An arginine projects from a helix in the middle of this binding site, with a glutamate and an exposed leucine nearby. It belongs to the target, a GIY-YIG nuclease family protein from Candidatus Bathyarchaeota archaeon, and the binder is a nanobody. All structures and binding effects here are model predictions, and experiments might disagree.

Target sequence: MKGVYVLMISVNRDIRINVGALGKINFDKGLYAYVGSGQNNLEKRIRRHLGKTKRKFWHIDYLLDSNHVRVVKFFQKDAEKPAECGIAERISLKGMPVDGFGSSDCKCKSHLFKIKDYQFFREFMQEST

Starting nanobody: QVKLQQSGGGLVQPGGSLRLSCAASESVNSRSEMGWYRQAPGNQRELVATISVRGFTLYADSVKGRFTISRDNAKNTVYLQMNNLEPGDTAVYYCNLVVNVRYGEAKDYWGQGTQVTVSS

Predicted starting complex, target first:
Amino acid sequence: MKGVYVLMISVNRDIRINVGALGKINFDKGLYAYVGSGQNNLEKRIRRHLGKTKRKFWHIDYLLDSNHVRVVKFFQKDAEKPAECGIAERISLKGMPVDGFGSSDCKCKSHLFKIKDYQFFREFMQEST
Amino acid sequence: QVKLQQSGGGLVQPGGSLRLSCAASESVNSRSEMGWYRQAPGNQRELVATISVRGFTLYADSVKGRFTISRDNAKNTVYLQMNNLEPGDTAVYYCNLVVNVRYGEAKDYWGQGTQVTVSS
């Protein structure tokens, strides 16, 4: 199944993490939204993010490896790849971007945002727990 | 202050088509999104479709494949083409403009509402 997803990520204290080629990034305590897509198996991609992994492949892998960071919820939508950047654009209206995070493949400035709440995702995405 | 002027709507038979328009009173910046919401009696307002200034679109599942949102940035206008209308599409349709005013903060503007009624 192809689709897009948004991970709701809690950072429980201010932290500084080395995120691969992006270098050291400061993350303030708070709620974050990460936008991604799965071209072959959306459910498998989401499960990979929810589990612990030793291999760091994407920027998000570095963030999720921290003991101060956890995924608290996710949303998904059956959609083609271009919707990933469209959802990122929508989030950027209300969230603070982490510049360059997860966006090497698209024209968006970021796929990770600090946000205040996740209620607006319920307007157009399927909520999962 | 931006004002949104809606037009279109009305009564159609099932299977029919309507086109809604919504014009903003002034130019909108590159950090904005326009869209359509609807509210039927006794229900909460629900998202129908949105379109960014770059043309990225999002649709509610209930209208996907039947409705098309488009945007004319030169006219500051958003359109909703509604095809294959069903009685369940009966609602007041509201135009929405979201404008980012700073990182993490946006302002919402709403049109006056346009009645769409699908009935035989």

Numbering is sequential along each chain, not by an antibody scheme. Each variant edits the incumbent, the best nanobody so far, whose binding loops are CDR1, CDR2 and CDR3.

What do T50D and Y59Q do in CDR2, where T50 grazes the target's central arginine, R90, and the Y59 backbone hydrogen-bonds to target K77?

Prediction: The modelled interface deteriorates sharply. No reliable pose emerges, so contacts cannot explain why.

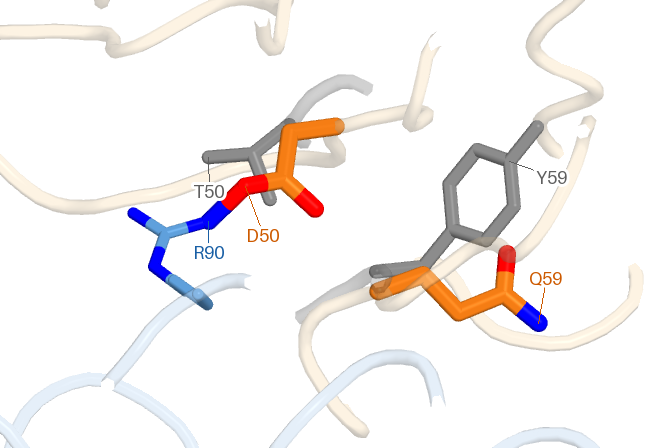
T50D and Y59Q near target R90, with old side chains gray, new ones orange and target residues blue. Dashes in these pictures mark polar contacts in a single prediction; the text follows the consensus of the predictions, so the two can differ.

In CDR3, N100 rests on target L93 and hydrogen-bonds to its backbone, while G104 skims the surface around target M96. What follows from N100G and G104F?

Prediction: This variant is expected to be a stronger binder and becomes the incumbent. G100 hardly reaches L93, but F104 lies against target M96, K114, I115 and K116. The surface buried by the ring probably outweighs the lost hydrogen bond.

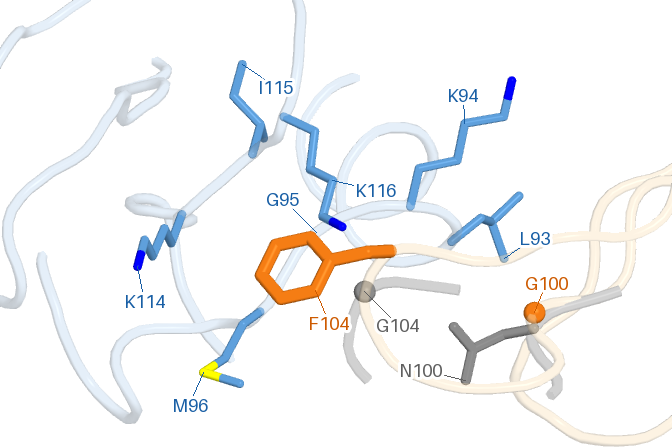
G104F and N100G beside target L93, M96, K114, I115 and K116.

How do S52K, R54F and Y103Q fare, given that S52 hydrogen-bonds to target E89, R54 forms a salt bridge with it, and Y103 covers target M96 and P97?

Prediction: The edits are predicted to impair binding severely, and the nanobody cannot be placed with confidence. Removing two polar partners of E89 is a plausible cause.

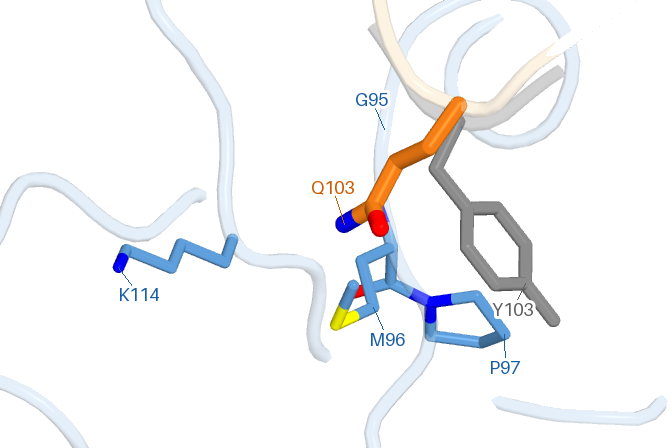
Y103Q near target M96 and P97, with the variant laid onto the incumbent's pose.

Binder E33, in CDR1, pairs with target R90, which T50 only brushes, and Y103 sits on target M96 and P97. What about E33D, T50Y and Y103L?

Prediction: A much weaker binder is expected. D33 keeps the salt bridge, Y50 presses against R90, and L103 scarcely reaches M96 and P97. Crowding at the arginine could be responsible.

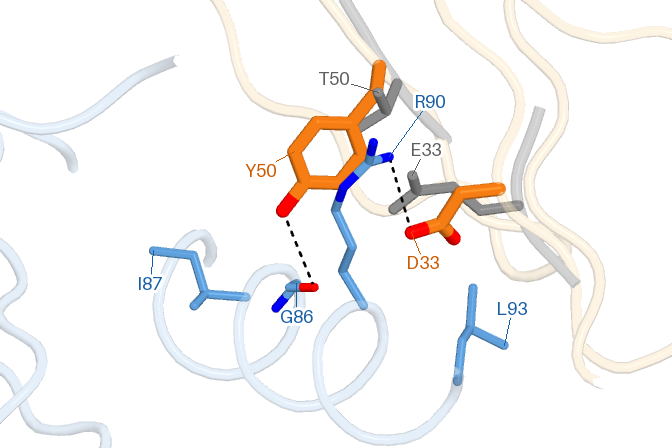
E33D and T50Y beside target G86, I87, R90 and L93.

What happens with F56Y, L58I and A106S? F56 lies on target C85, G86 and E89, L58 on target A83, I87 and F124, and A106 on target K94.

Prediction: The modelled interface improves, and all three edits carry forward. Y56 keeps the same partners, I58 trades A83 for G86, and S106 hydrogen-bonds to K94. A closer hydrophobic fit and the new bond may both contribute.

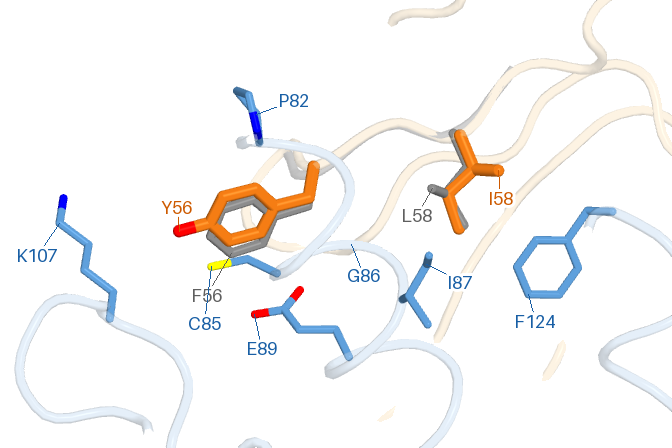
F56Y and L58I against target C85, G86, I87, E89 and F124.

With binder T50 at the edge of target R90 and S106 bonded to target K94, what do T50E and S106Q bring?

Prediction: They are predicted to impair binding. E50 forms a salt bridge with R90 and Q106 hydrogen-bonds to it, but the arginine loses its salt bridge to binder E33 and its hydrogen bond to binder Y37. The longer side chains may crowd this spot.

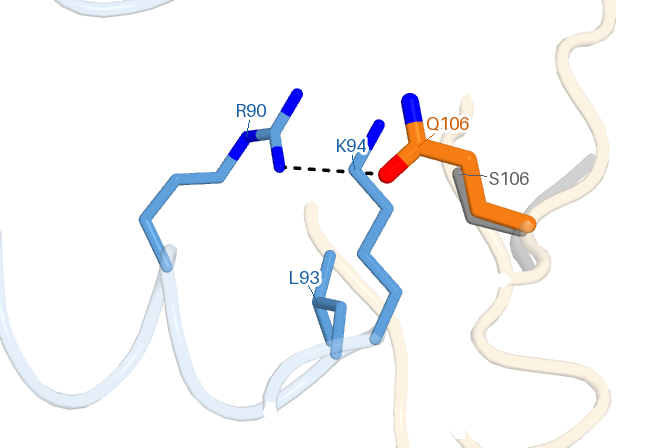
S106Q among target R90, L93 and K94.

Where do S32R and Y103D lead, when S32 grazes target L93 and Y103 leans on target M96 and P97?

Prediction: The variant is expected to be a weaker binder. R32 adds no firm contact, while D103 loses P97 and gains a backbone hydrogen bond with target G95. Either new charge could carry the cost.

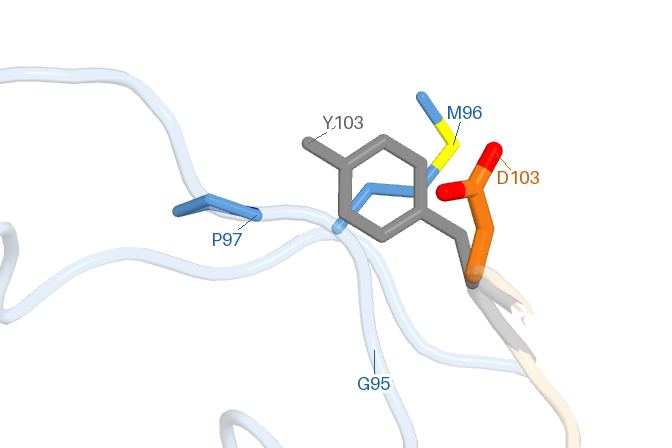
Y103D beside target G95, M96 and P97.

Binder I58 nestles against target G86, I87 and F124, and Y103 against target M96 and P97. How do I58N and Y103M compare?

Prediction: The modelled interface deteriorates greatly. N58 makes only glancing contacts, and M103 retains just M96. A polar amide probably suits the hydrophobic I87 and F124 patch poorly.

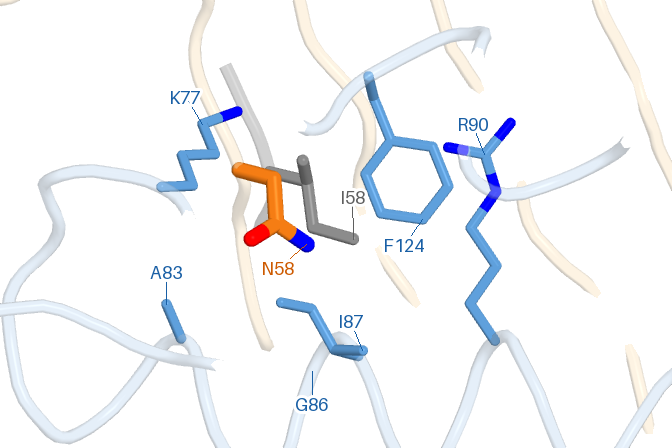
I58N facing target G86, I87 and F124.

What is the effect of R54S and Y56H? R54 pairs with target E89 and hydrogen-bonds to the target K107 backbone, while Y56 covers target C85, G86 and E89.

Prediction: A weaker binder is expected. Both new residues hydrogen-bond to E89, which apparently does not make up for the lost salt bridge and K107 bond.

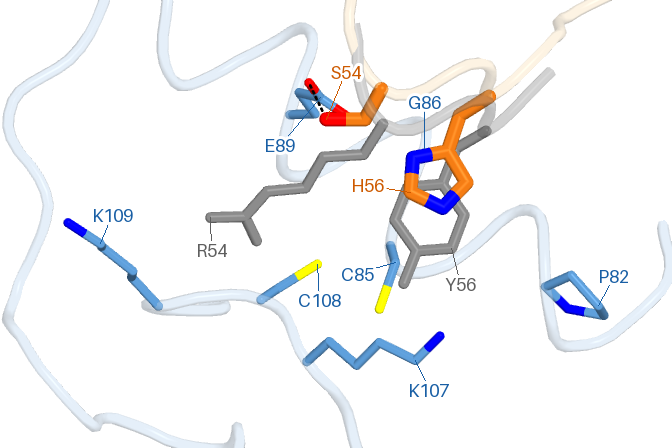
Y56H and R54S near target C85, G86, E89 and K107.

S32 brushes target L93, E33 pairs with target R90, and I58 covers target I87 and F124. What comes of S32F, E33Q and I58D?

Prediction: Together they are predicted to impair binding greatly. F32 still hardly meets L93, and Q33 loses the salt bridge. D58 leaves the hydrophobic patch for target K77, which loses its bridge to binder D61. That exchange likely sacrifices packing for little return.

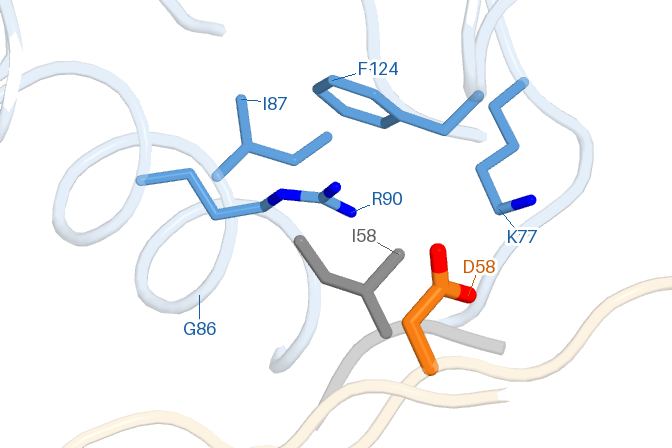
I58D among target K77, I87 and F124.

What changes with N29S, E33S and Y103D, given that N29 has no lasting contact, E33 pairs with target R90, and Y103 rests on target M96 and P97?

Prediction: Binding is predicted to stay about the same, and the incumbent remains. S29 and D103 make no steady contact, and S33 merely grazes R90. The salt bridge and tyrosine packing thus look dispensable here, which casts suspicion on S32R in the earlier Y103D variant.

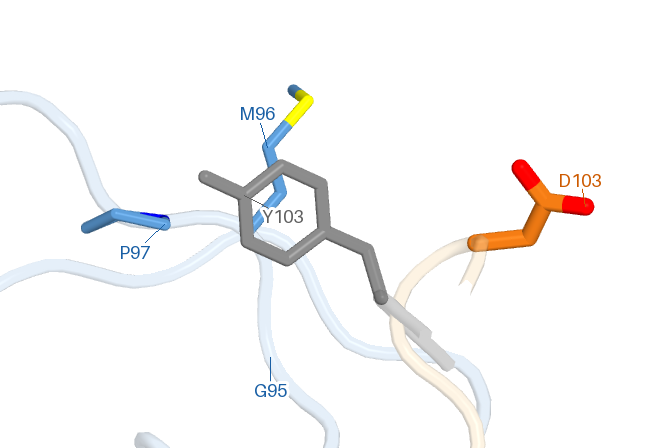
Y103D and target G95, M96 and P97.

Binder Y56 lies across target C85, G86 and E89, and the Y59 backbone bonds to target K77. What do Y56K and Y59W do?

Prediction: The modelled interface deteriorates. W59 preserves the backbone bond, while K56 loses G86 and forms no salt bridge with E89. A ring probably covers the flat surface at glycine better than a flexible chain does.

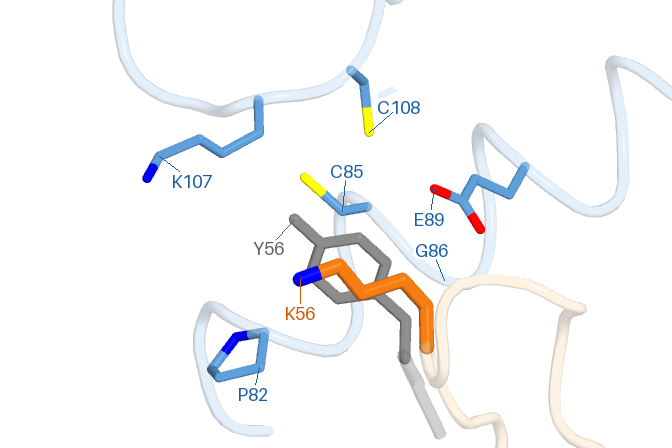
Y56K over target C85, G86 and E89.

How do V28I, E33T and Y103P play out? V28 has no stable contact, E33 bridges to target R90, and Y103 touches target M96 and P97.

Prediction: Expected binding is essentially unchanged, so the incumbent stays. I28 has no steady partner, T33 rests on R90 without a charge pair, and P103 retains M96. Positions 33 and 103 again appear tolerant.

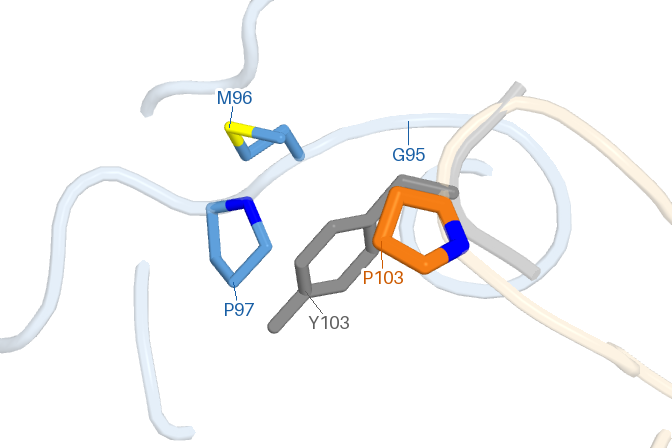
Y103P next to target G95, M96 and P97.

Binder I58 sits on target G86, I87 and F124, G100 skims target L93, and F104 spans target G95, M96 and K114 to K116. What do I58S, G100V and F104Q do?

Prediction: This variant is expected to be a far weaker binder. Its pose is too uncertain to assign contacts, but turning two well-packed hydrophobic side chains polar is a likely cause.

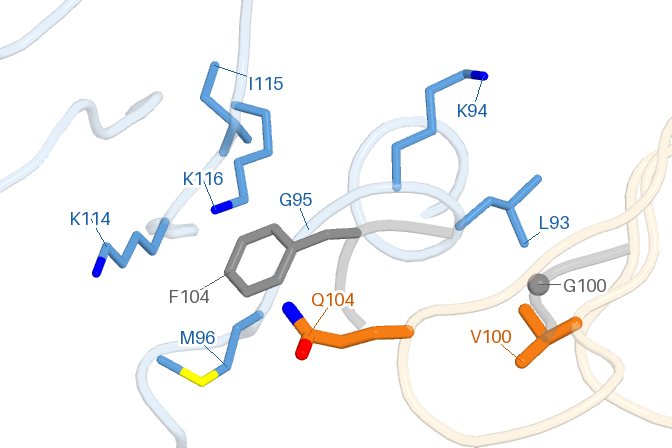
F104Q and G100V near target L93, M96, K114, I115 and K116, with the variant laid onto the incumbent's pose.

With binder E33 paired to target R90 and V98, in CDR3, resting on target L93, what results from E33D and V98L?

Prediction: The edits are predicted to improve binding, giving a new incumbent. D33 keeps the salt bridge and joins L98 against L93, while the nanobody's framework residues Y37 and L47 gain packing on target E123 and F124, respectively. Snugger enclosure of L93 may explain the gain, though neither edit is tested alone.

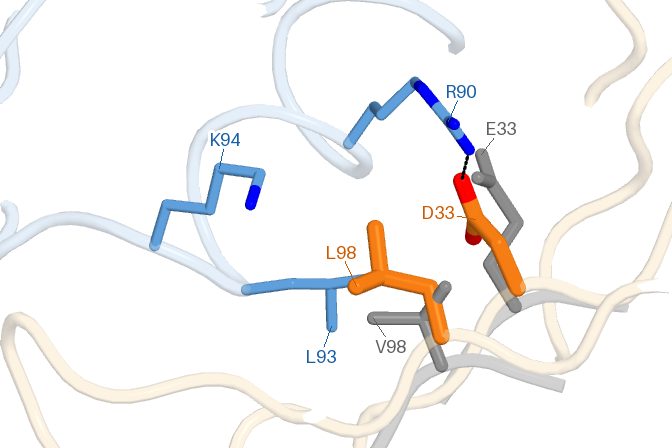
E33D and V98L beside target R90, L93 and K94.

This last variant is the best overall. It carries E33D, F56Y, L58I, V98L, N100G, G104F and A106S, and is expected to be a much stronger binder than the starting nanobody.

Final nanobody: QVKLQQSGGGLVQPGGSLRLSCAASESVNSRSDMGWYRQAPGNQRELVATISVRGYTIYADSVKGRFTISRDNAKNTVYLQMNNLEPGDTAVYYCNLLVGVRYFESKDYWGQGTQVTVSS

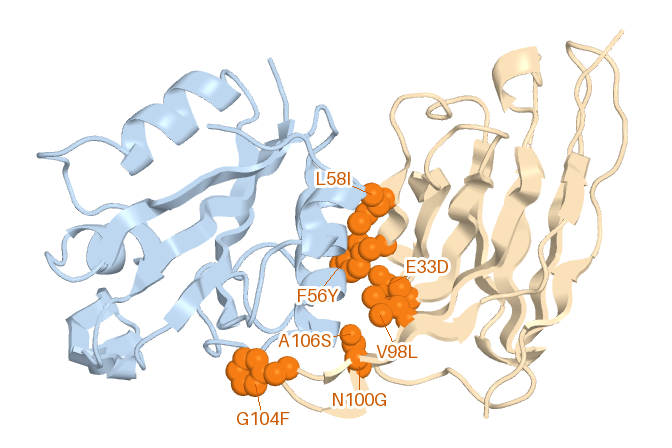
The final complex, with the target pale blue, the nanobody pale orange and side chains that differ from the start as orange spheres.

Against this target, the predictions favor hydrophobic coverage: isoleucine at binder position 58 on target I87 and F124, leucine at 98 on target L93, phenylalanine at 104 between target M96 and K114 to K116, and tyrosine at 56 over target C85 and G86. Around these, they favor polar partners, with binder S52 and R54 meeting target E89, D33 meeting target R90, and S106 meeting target K94. Binder positions 33 and 103 appear to tolerate several substitutes.

The predictions disfavor polar residues at binder positions 58 and 104, loss of R54, acidic or bulky residues at 50, and large side chains at 32. Because every variant combines edits, each of these preferences remains an inference.